# Designing a minibinder against a bacterial hydrolase

The surface this binder covers on its target, a bacterial hydrolase, runs along one face of a helix, through a short loop and a strand, and onto the next helix. It presents several small alanines, a phenylalanine, exposed backbone groups and a scattering of charged side chains.

The target sequence is: MKTVLCYGDSNTWGQRPDGPGRHALDERWPGVMATELGAGWRVLVEGLGGRTTLFNDPIDGAHLNGLNYLTPCLASQKPIDLVIIMLGTNDLKHRFGVLPDDIARAAGKLVQQVQQSDAGLQDSAPAVLLIAPPPIREVGATGTRFSGGQHKSQQFKTTYARVAAELQCHFLDAGRHIEISPVDGIHLDLEAHRTLGAVVAGQVRNLLS

The starting minibinder, 69 residues long, is: RKYGEGMPPEEVAKTPEGRRNVGIFKELFDGSPEAEVRKFLEELLPESRLSREDLEAIFEVALEERRAE

The two are predicted to dock like this:
């Protein structure tokens, strides 16, 4: 039995781009991945709409700070073979005023927390797959909240790749494989969830086989 | 060069760190011209514990694997 923890935001939770709804359980990329992996795999999903890497959101709530919840999450879910981190999209909100390199290094703090943990088998640390979130599009009211974020997120593939190389963890560039929905510029549509889930499943099987 | 001392560069590419770096370069090759990925290699080199020779070998392994896919 291999245990994989998906730690993310609304795009891991499965928020639909065309309204307030949520994609079906087997349509969200962690569910797609679980179906692709099949028997012998336990996929845990910790997606929270609005979750940041480590920034406290004074408007939407400090509970969204991804670093603060990661430690108790690892402790309650251990033993874990692999932690998959896809976070940084909500860090693009204009109110945080951070550079893409800052966001990537913030995601690196989450990687380090996992690498320094005892949440793996026999008190080892889990392996980590760091996913650079896909670039966002600035559309409508959502585009205003994320003003400047489109340009910043286009840099994620390079900044996250550097962090993964420096911290010696695995890396996947989501933007290489999927495009964000043009409907709201933030959330994955059904096609993107299916593609990402399949791509991640392939990489997870290679990493843990 | 400290990491992988005495190990041929092609064997360094097979180590756990080598394989992680191969994976990173492969991801970048899909969306970028080779010259842009080489620029990434040059930017990584000062902070890397891998030698230039080892990173070049990893780069070439990644390129070969990507082309075969």

The binder meets this surface mainly through its second and third helices. Each design below makes one or more replacements in the template, meaning the best design so far, and residues numbered above 69 always belong to the target. All structures and binding effects come from a computer model and its scoring of the interface, not from measurement.

## R20I/D30E/R49D

What happens when the starting binder takes R20I/D30E/R49D? It is predicted to bind far worse. In the template, Arg20 on the second helix hydrogen-bonds to the backbone of target Gln168 and lies along Cys169 and His170. Binder Asp30 forms a salt bridge with Arg176, while loop residue Arg49 only grazes Gln168. Isoleucine cannot supply arginine's hydrogen bond, but the variant has no reliable modelled position, and this design alone cannot apportion the loss.

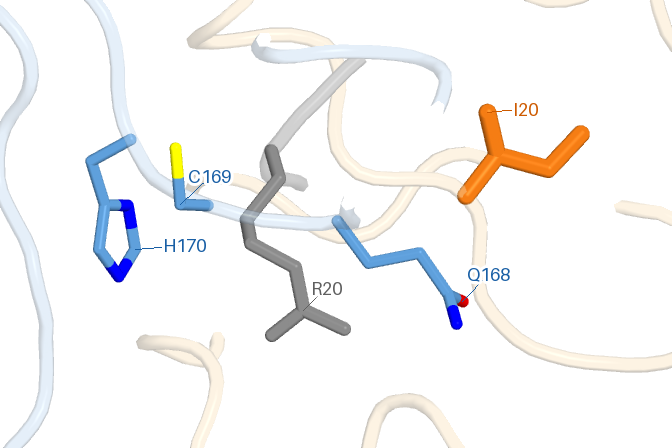
R20I is laid onto the template's pose, with the old side chain gray, the new one orange and target Gln168, Cys169 and His170 blue. These views use one predicted model apiece and draw its polar contacts as dashes; the text goes by what most predictions agree on, which may be fewer bonds.

## I24T/E27D

How does the second helix respond to I24T/E27D? Predicted affinity decreases sharply, and the model cannot place the binder with confidence. Binder Ile24 normally covers target Ala164, Ala165 and Phe171, while Glu27 hydrogen-bonds to His177 and the backbone of Asp173. Threonine offers less nonpolar surface, and aspartate keeps the charge with a shorter reach, so either could be responsible.

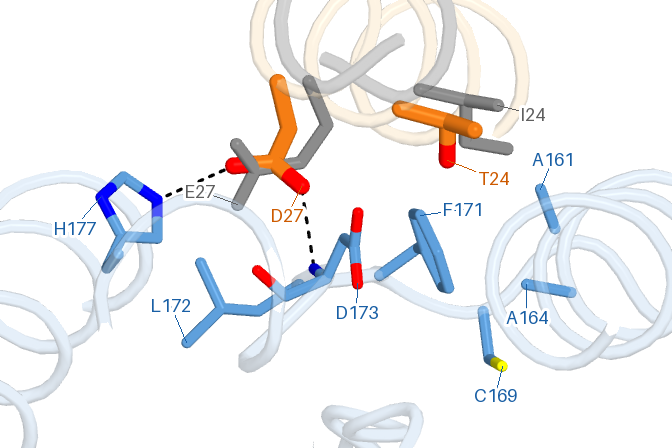
I24T/E27D is shown with target residues including Ala164, Phe171, Asp173 and His177.

## I24E/E43K/R49K

Where does I24E/E43K/R49K rank? It is far inferior by the score, with no dependable bound structure. At binder position 24, glutamate would bring a charge to a nonpolar patch, where shedding water is costly. On the third helix, lysine would turn Glu43's salt bridge with target Arg162 into a meeting of like charges. Both are plausible causes, while R49K is chemically milder.

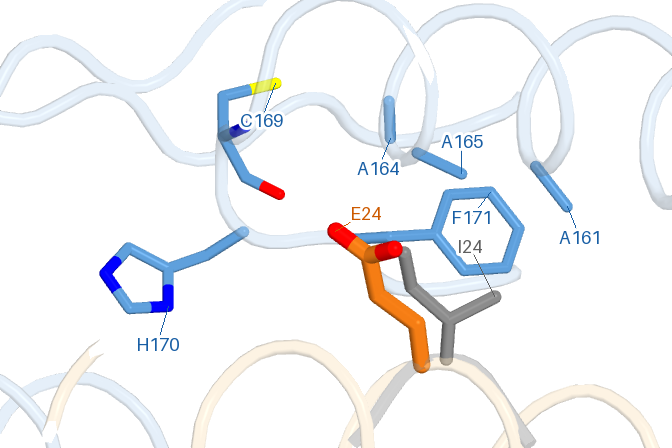
I24E is overlaid on the template's pose near target Ala161, Ala164, Ala165 and Phe171.

## L50F

What does the loop replacement L50F do? The design is predicted to bind better and becomes the template. Binder Leu50 has no consistent contact with the target, and Phe50 merely brushes Gln168. Elsewhere, binder Tyr3 now rests against Gln168 and Glu27 against Asp173. The larger ring may help indirectly by settling the binder around the interface, since its own contact explains little.

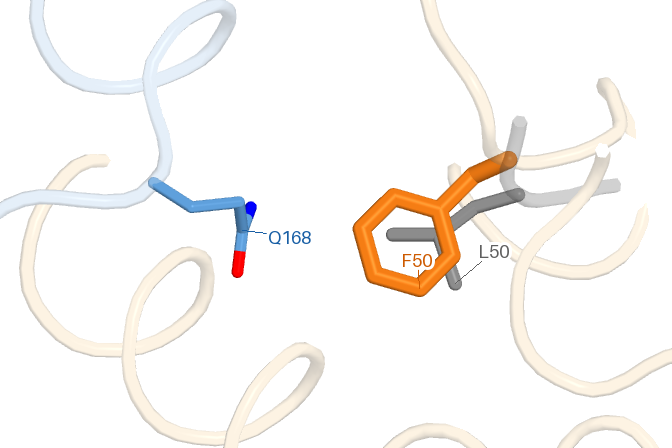
L50F is shown beside target Gln168.

## D30R/E43D/E47S

How does D30R/E43D/E47S compare with this template? Predicted affinity increases, and all three replacements are carried forward. Binder Arg30 gives up the aspartate's salt bridge with target Arg176 but stays against it, forming a hydrogen bond through its own backbone. Asp43 loses the salt bridge with Arg162 and scarcely reaches it. On the same third helix, Ser47 sits against Glu166 and hydrogen-bonds to it, where Glu47 made only glancing contact.

Exchanging an acid for a hydroxyl beside a target acid makes chemical sense, though its share of the gain is unknown. A design can evidently lose salt bridges and still rank higher.

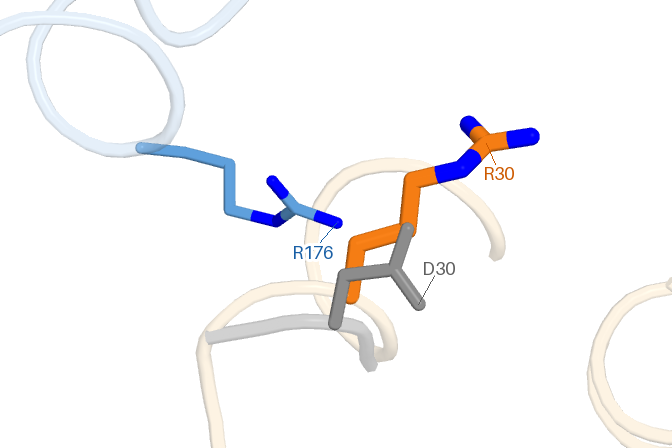
D30R appears next to target Arg176.

## L28V/S32E

What follows from L28V/S32E? Predicted binding is greatly reduced. Leu28 on the binder's second helix rests against target Ala161, which the shorter valine hardly reaches. In the following loop, Glu32 exchanges serine's hydrogen bond to Lys157 for salt bridges with Lys157 and Arg176. These look attractive, but they may not repay the lost nonpolar contact, or the glutamate may carry a cost of its own.

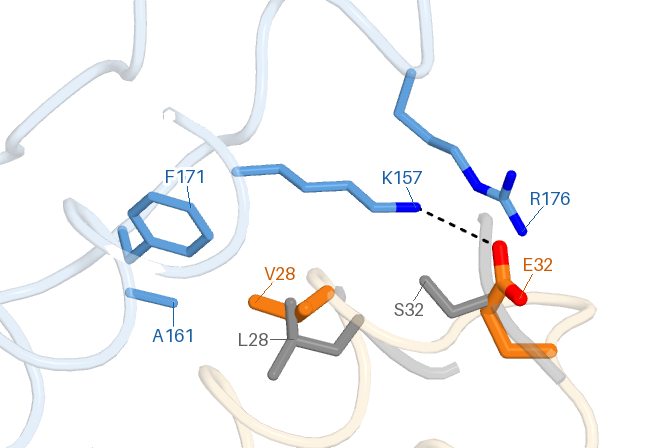
L28V/S32E is drawn with target Lys157, Ala161, Phe171 and Arg176.

## R20I

What is the effect of R20I on its own? The design is predicted to bind far more weakly, so this one replacement suffices for a large loss. No trustworthy pose emerges, but the template suggests a reason. Binder Arg20 stretches along target Gln168, Cys169 and His170 and donates a hydrogen bond to the Gln168 backbone. Short, branched isoleucine has neither the reach nor the donor.

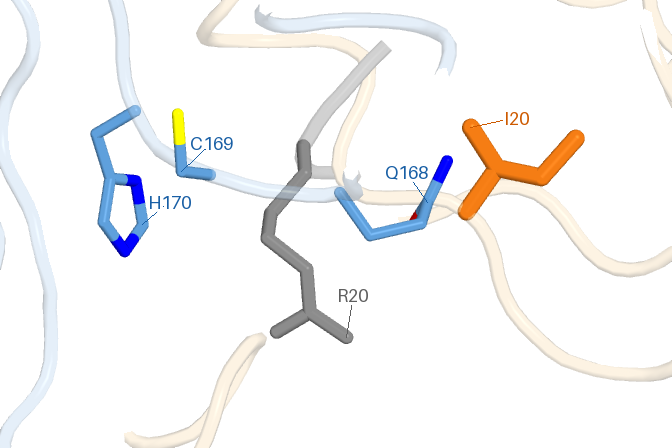
R20I is superimposed on the template's pose beside target Gln168, Cys169 and His170.

## R20T/I24W

How does the binder fare with R20T/I24W? It is predicted to bind much worse, and its placement becomes uncertain. Threonine can form hydrogen bonds but is probably too short to reach the target backbone as Arg20 does. Tryptophan keeps binder position 24 hydrophobic, yet may be too bulky for the space isoleucine fills among target Ala161, Ala164, Ala165 and Phe171.

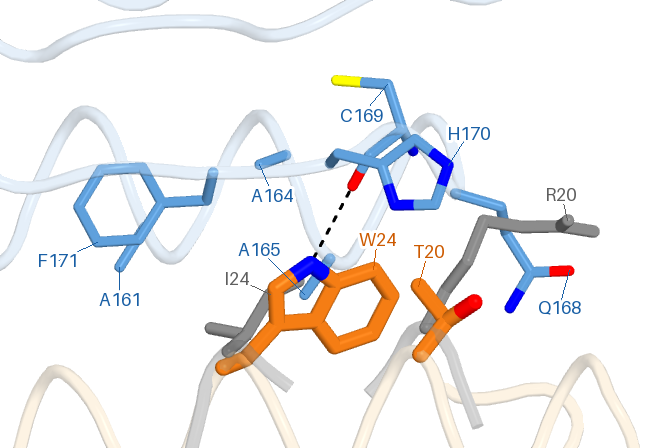
R20T/I24W is shown among target residues including Ala164, Ala165, Gln168 and Phe171.

## R20W/R30D/G31S

What comes of R20W/R30D/G31S, all on the second helix? Predicted affinity decreases steeply, leaving no convincing complex. R30D restores the starting residue beside target Arg176, and G31S adds a side chain where the template only skims Lys157 and Arg176. Given the result for R20I, losing Arg20 is the leading suspect: a rigid ring is unlikely to follow its path along the target loop.

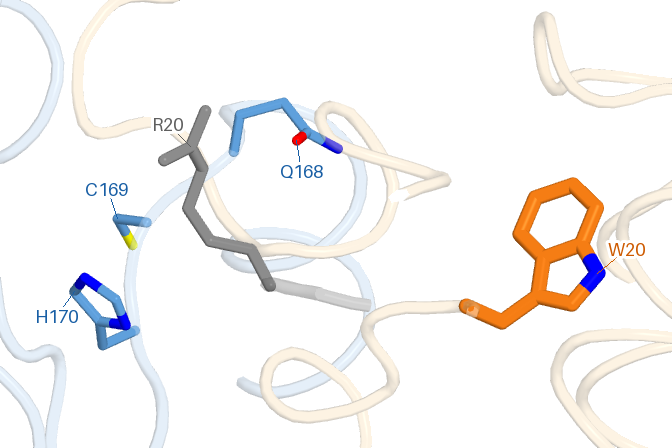
R20W is placed on the template's pose by target Gln168, Cys169 and His170.

## E17T/F40E/L44A

Which way does E17T/F40E/L44A move the prediction? The design is far inferior by the score and cannot be positioned reliably. In the template, Glu17 on the second helix touches target Gln168. From the third helix, Phe40 covers Ala161 and Arg162, and Leu44 meets Ala165. Glutamate at position 40 could in principle pair with Arg162, but removing two large hydrophobic side chains probably costs more than that could return.

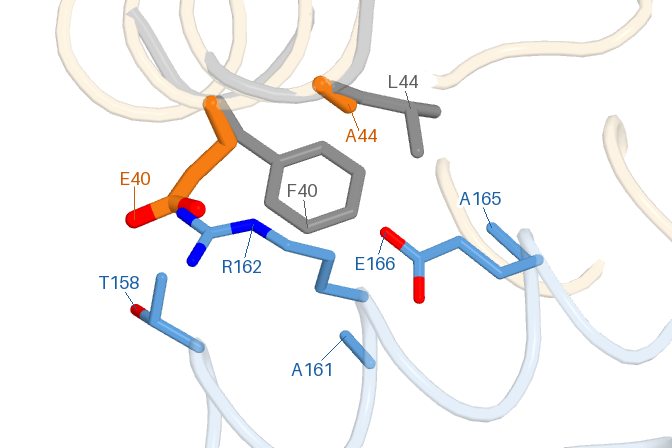
F40E/L44A is laid onto the template's pose facing target Thr158, Ala161, Arg162, Ala165 and Glu166.

## E27W

What does the single replacement E27W yield? Predicted binding is severely reduced. Binder Glu27 lies along the target strand at Phe171, Leu172 and Asp173, hydrogen-bonding to the Asp173 backbone and to His177. Tryptophan cannot accept hydrogen bonds as a carboxylate does, and it needs much more room. Without a credible pose, lost bonding and crowding cannot be told apart.

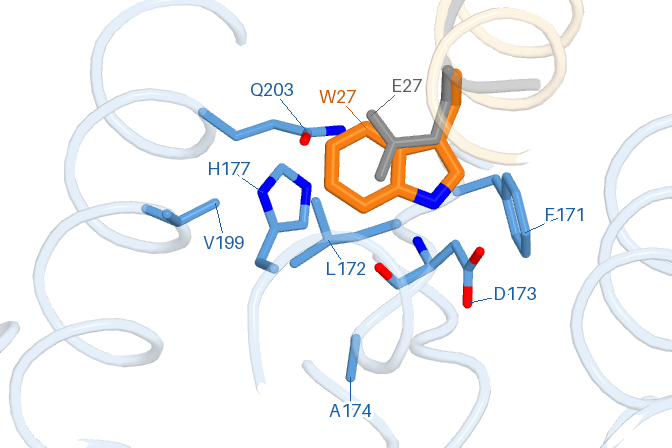
E27W is overlaid on the template's pose near target Phe171, Leu172, Asp173 and His177.

## I24Q/L44E

How does I24Q/L44E measure up? It is predicted to bind far more weakly, with no settled arrangement on the target. Binder Ile24 and Leu44 converge on target Ala165 from neighbouring helices. An alanine's methyl group offers nothing to an amide or a carboxylate, so the polar pair probably spoils a shared hydrophobic contact.

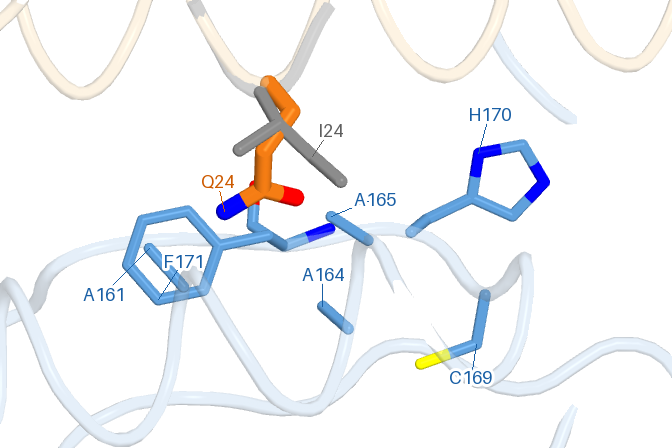
I24Q is set on the template's pose among target Ala161, Ala164, Ala165 and Phe171.

## R20M/E27L/G31Q

What is the result of R20M/E27L/G31Q? The design is predicted to bind much worse, and the model finds no firm placement. Methionine and leucine retain some of the hydrocarbon surface of binder Arg20 and Glu27, but cannot reproduce their hydrogen bonds to the target backbone. This suggests that the polar tips matter, although the added bulk of Gln31 near target Lys157 could also contribute.

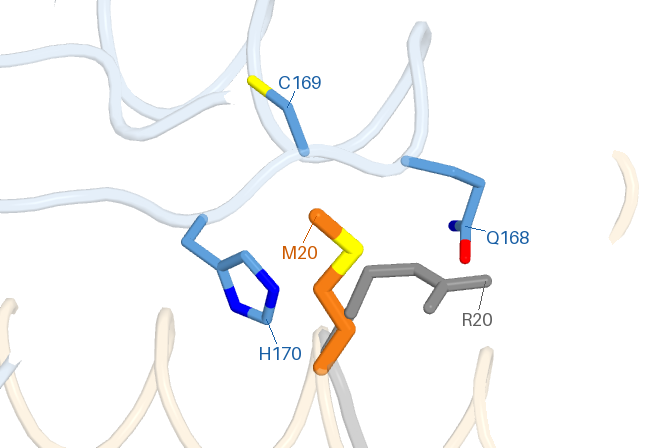
R20M is mapped onto the template's pose alongside target Gln168, Cys169 and His170.

## E27F/R30Y

How do the aromatic replacements E27F/R30Y perform? Predicted affinity decreases greatly, and the bound geometry is unresolved. Phenylalanine removes binder Glu27's hydrogen bonds to target Asp173 and His177, while tyrosine changes the side chain lying against Arg176. The outcome echoes E27W, though any effect of Tyr30 remains hidden.

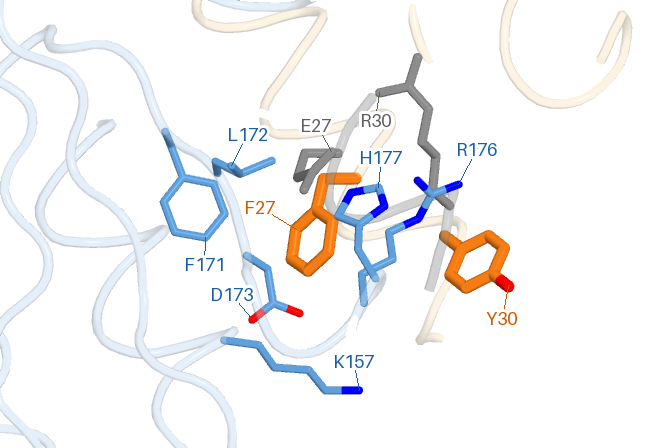
E27F/R30Y is shown with target residues including Phe171, Asp173, Arg176 and His177.

## E36D/R66V

What happens with E36D/R66V, on the third and fourth helices? The design is predicted to bind more tightly and becomes the template. Binder Glu36 only grazes target Lys157, and Arg66 holds a positive charge close to target Arg176. Neither new residue keeps a steady contact.

Elsewhere, binder Glu27 gains a salt bridge with Arg176 and loses its hydrogen bond to His177, and Arg30 loses its backbone hydrogen bond to Arg176. Binder Asn21 now meets Ala165 and hydrogen-bonds to its backbone. Relief of charge repulsion is a reasonable explanation, but the two replacements are not tested separately.

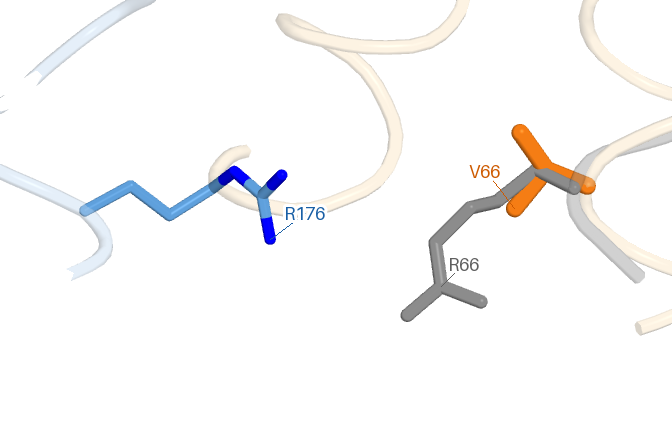
R66V is drawn with target Arg176.

## E27M/G31Y

Where does E27M/G31Y stand against the updated template? It is far inferior by the score, with no reliable complex to inspect. Methionine resembles binder Glu27 in length but can form neither its salt bridge with target Arg176 nor a comparable bond to the Asp173 backbone. Tyrosine may also crowd the spot where the backbone of binder Gly31 hydrogen-bonds to Lys157.

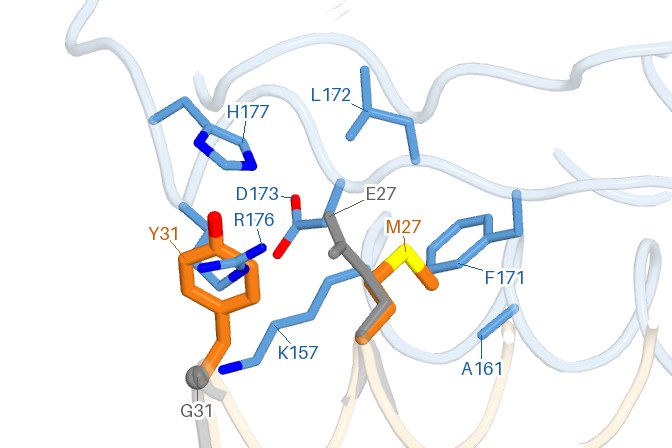
E27M/G31Y is laid onto the template's pose near target Lys157, Phe171, Asp173 and Arg176.

## N21Q/G31S

What effect does N21Q/G31S have? Predicted binding is essentially unchanged, and the template stays. Binder Ser31 keeps the backbone hydrogen bond to target Lys157, adds one from its side chain and touches Arg176. Gln21, also on the second helix, loses asparagine's bond to the Ala165 backbone, while Arg20 loses close packing with Gln168 and Ile24 with Ala161. The gains and losses may cancel.

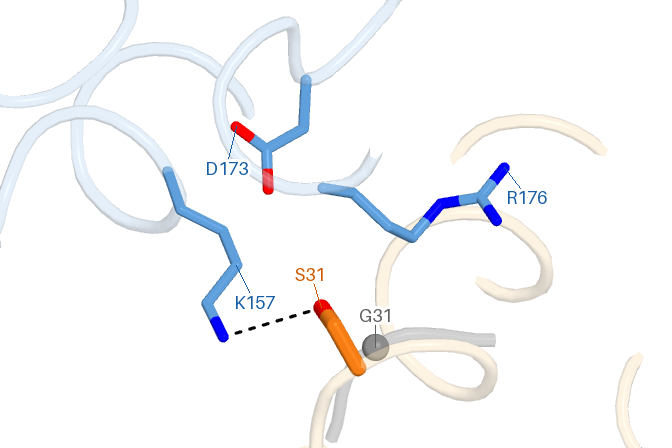
G31S appears with target Lys157, Asp173 and Arg176.

## Y3F/R20I

How does the template respond to Y3F/R20I? The design is predicted to bind far worse, and its position on the target is uncertain. Y3F removes a hydroxyl from a binder loop residue that leans on target Gln168. R20I again removes the hydrogen bond to that residue's backbone and, judging by its earlier effect alone, could explain the whole loss.

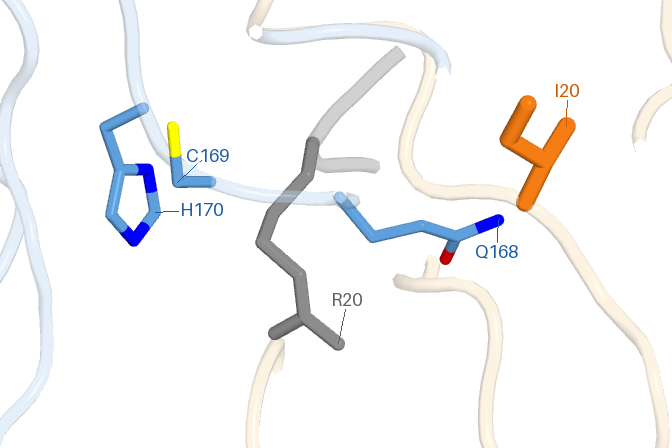
R20I is overlaid on the template's pose with target Gln168, Cys169 and His170.

## The best design

The best design carries D30R/E36D/E43D/E47S/L50F/R66V and is predicted to bind far better than the start, with a confidently modelled interface.

Its sequence is: RKYGEGMPPEEVAKTPEGRRNVGIFKELFRGSPEADVRKFLEDLLPSSRFSREDLEAIFEVALEEVRAE

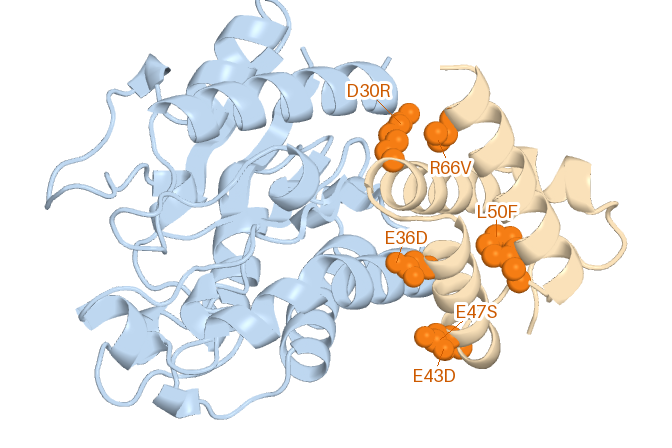
The whole final complex shows the target in pale blue and the binder in pale orange, with side chains that differ from the start as orange spheres.

## What this target wants from a binder

The predictions favor two long, charged binder side chains that hydrogen-bond to the target backbone: Arg20 at Gln168 and Glu27 at Asp173. Every design that replaces either ranks far lower, including a single replacement at each position.

They also favor hydrophobic cover for the target's alanine-rich helix face, supplied by binder Ile24, Leu28, Phe40 and Leu44. Shrinking these residues, making them polar or putting tryptophan at position 24 looks unfavorable, although that evidence comes entirely from combined replacements.

The rim allows more freedom. The higher-ranked designs have glycine or serine at binder position 31, serine at 47 beside target Glu166, phenylalanine at 50 and an uncharged valine at 66. Charge pairing alone is a poor guide here, since the best design keeps Arg30 beside target Arg176. The predictions argue against trading the backbone hydrogen bonds or the hydrophobic centre for extra salt bridges.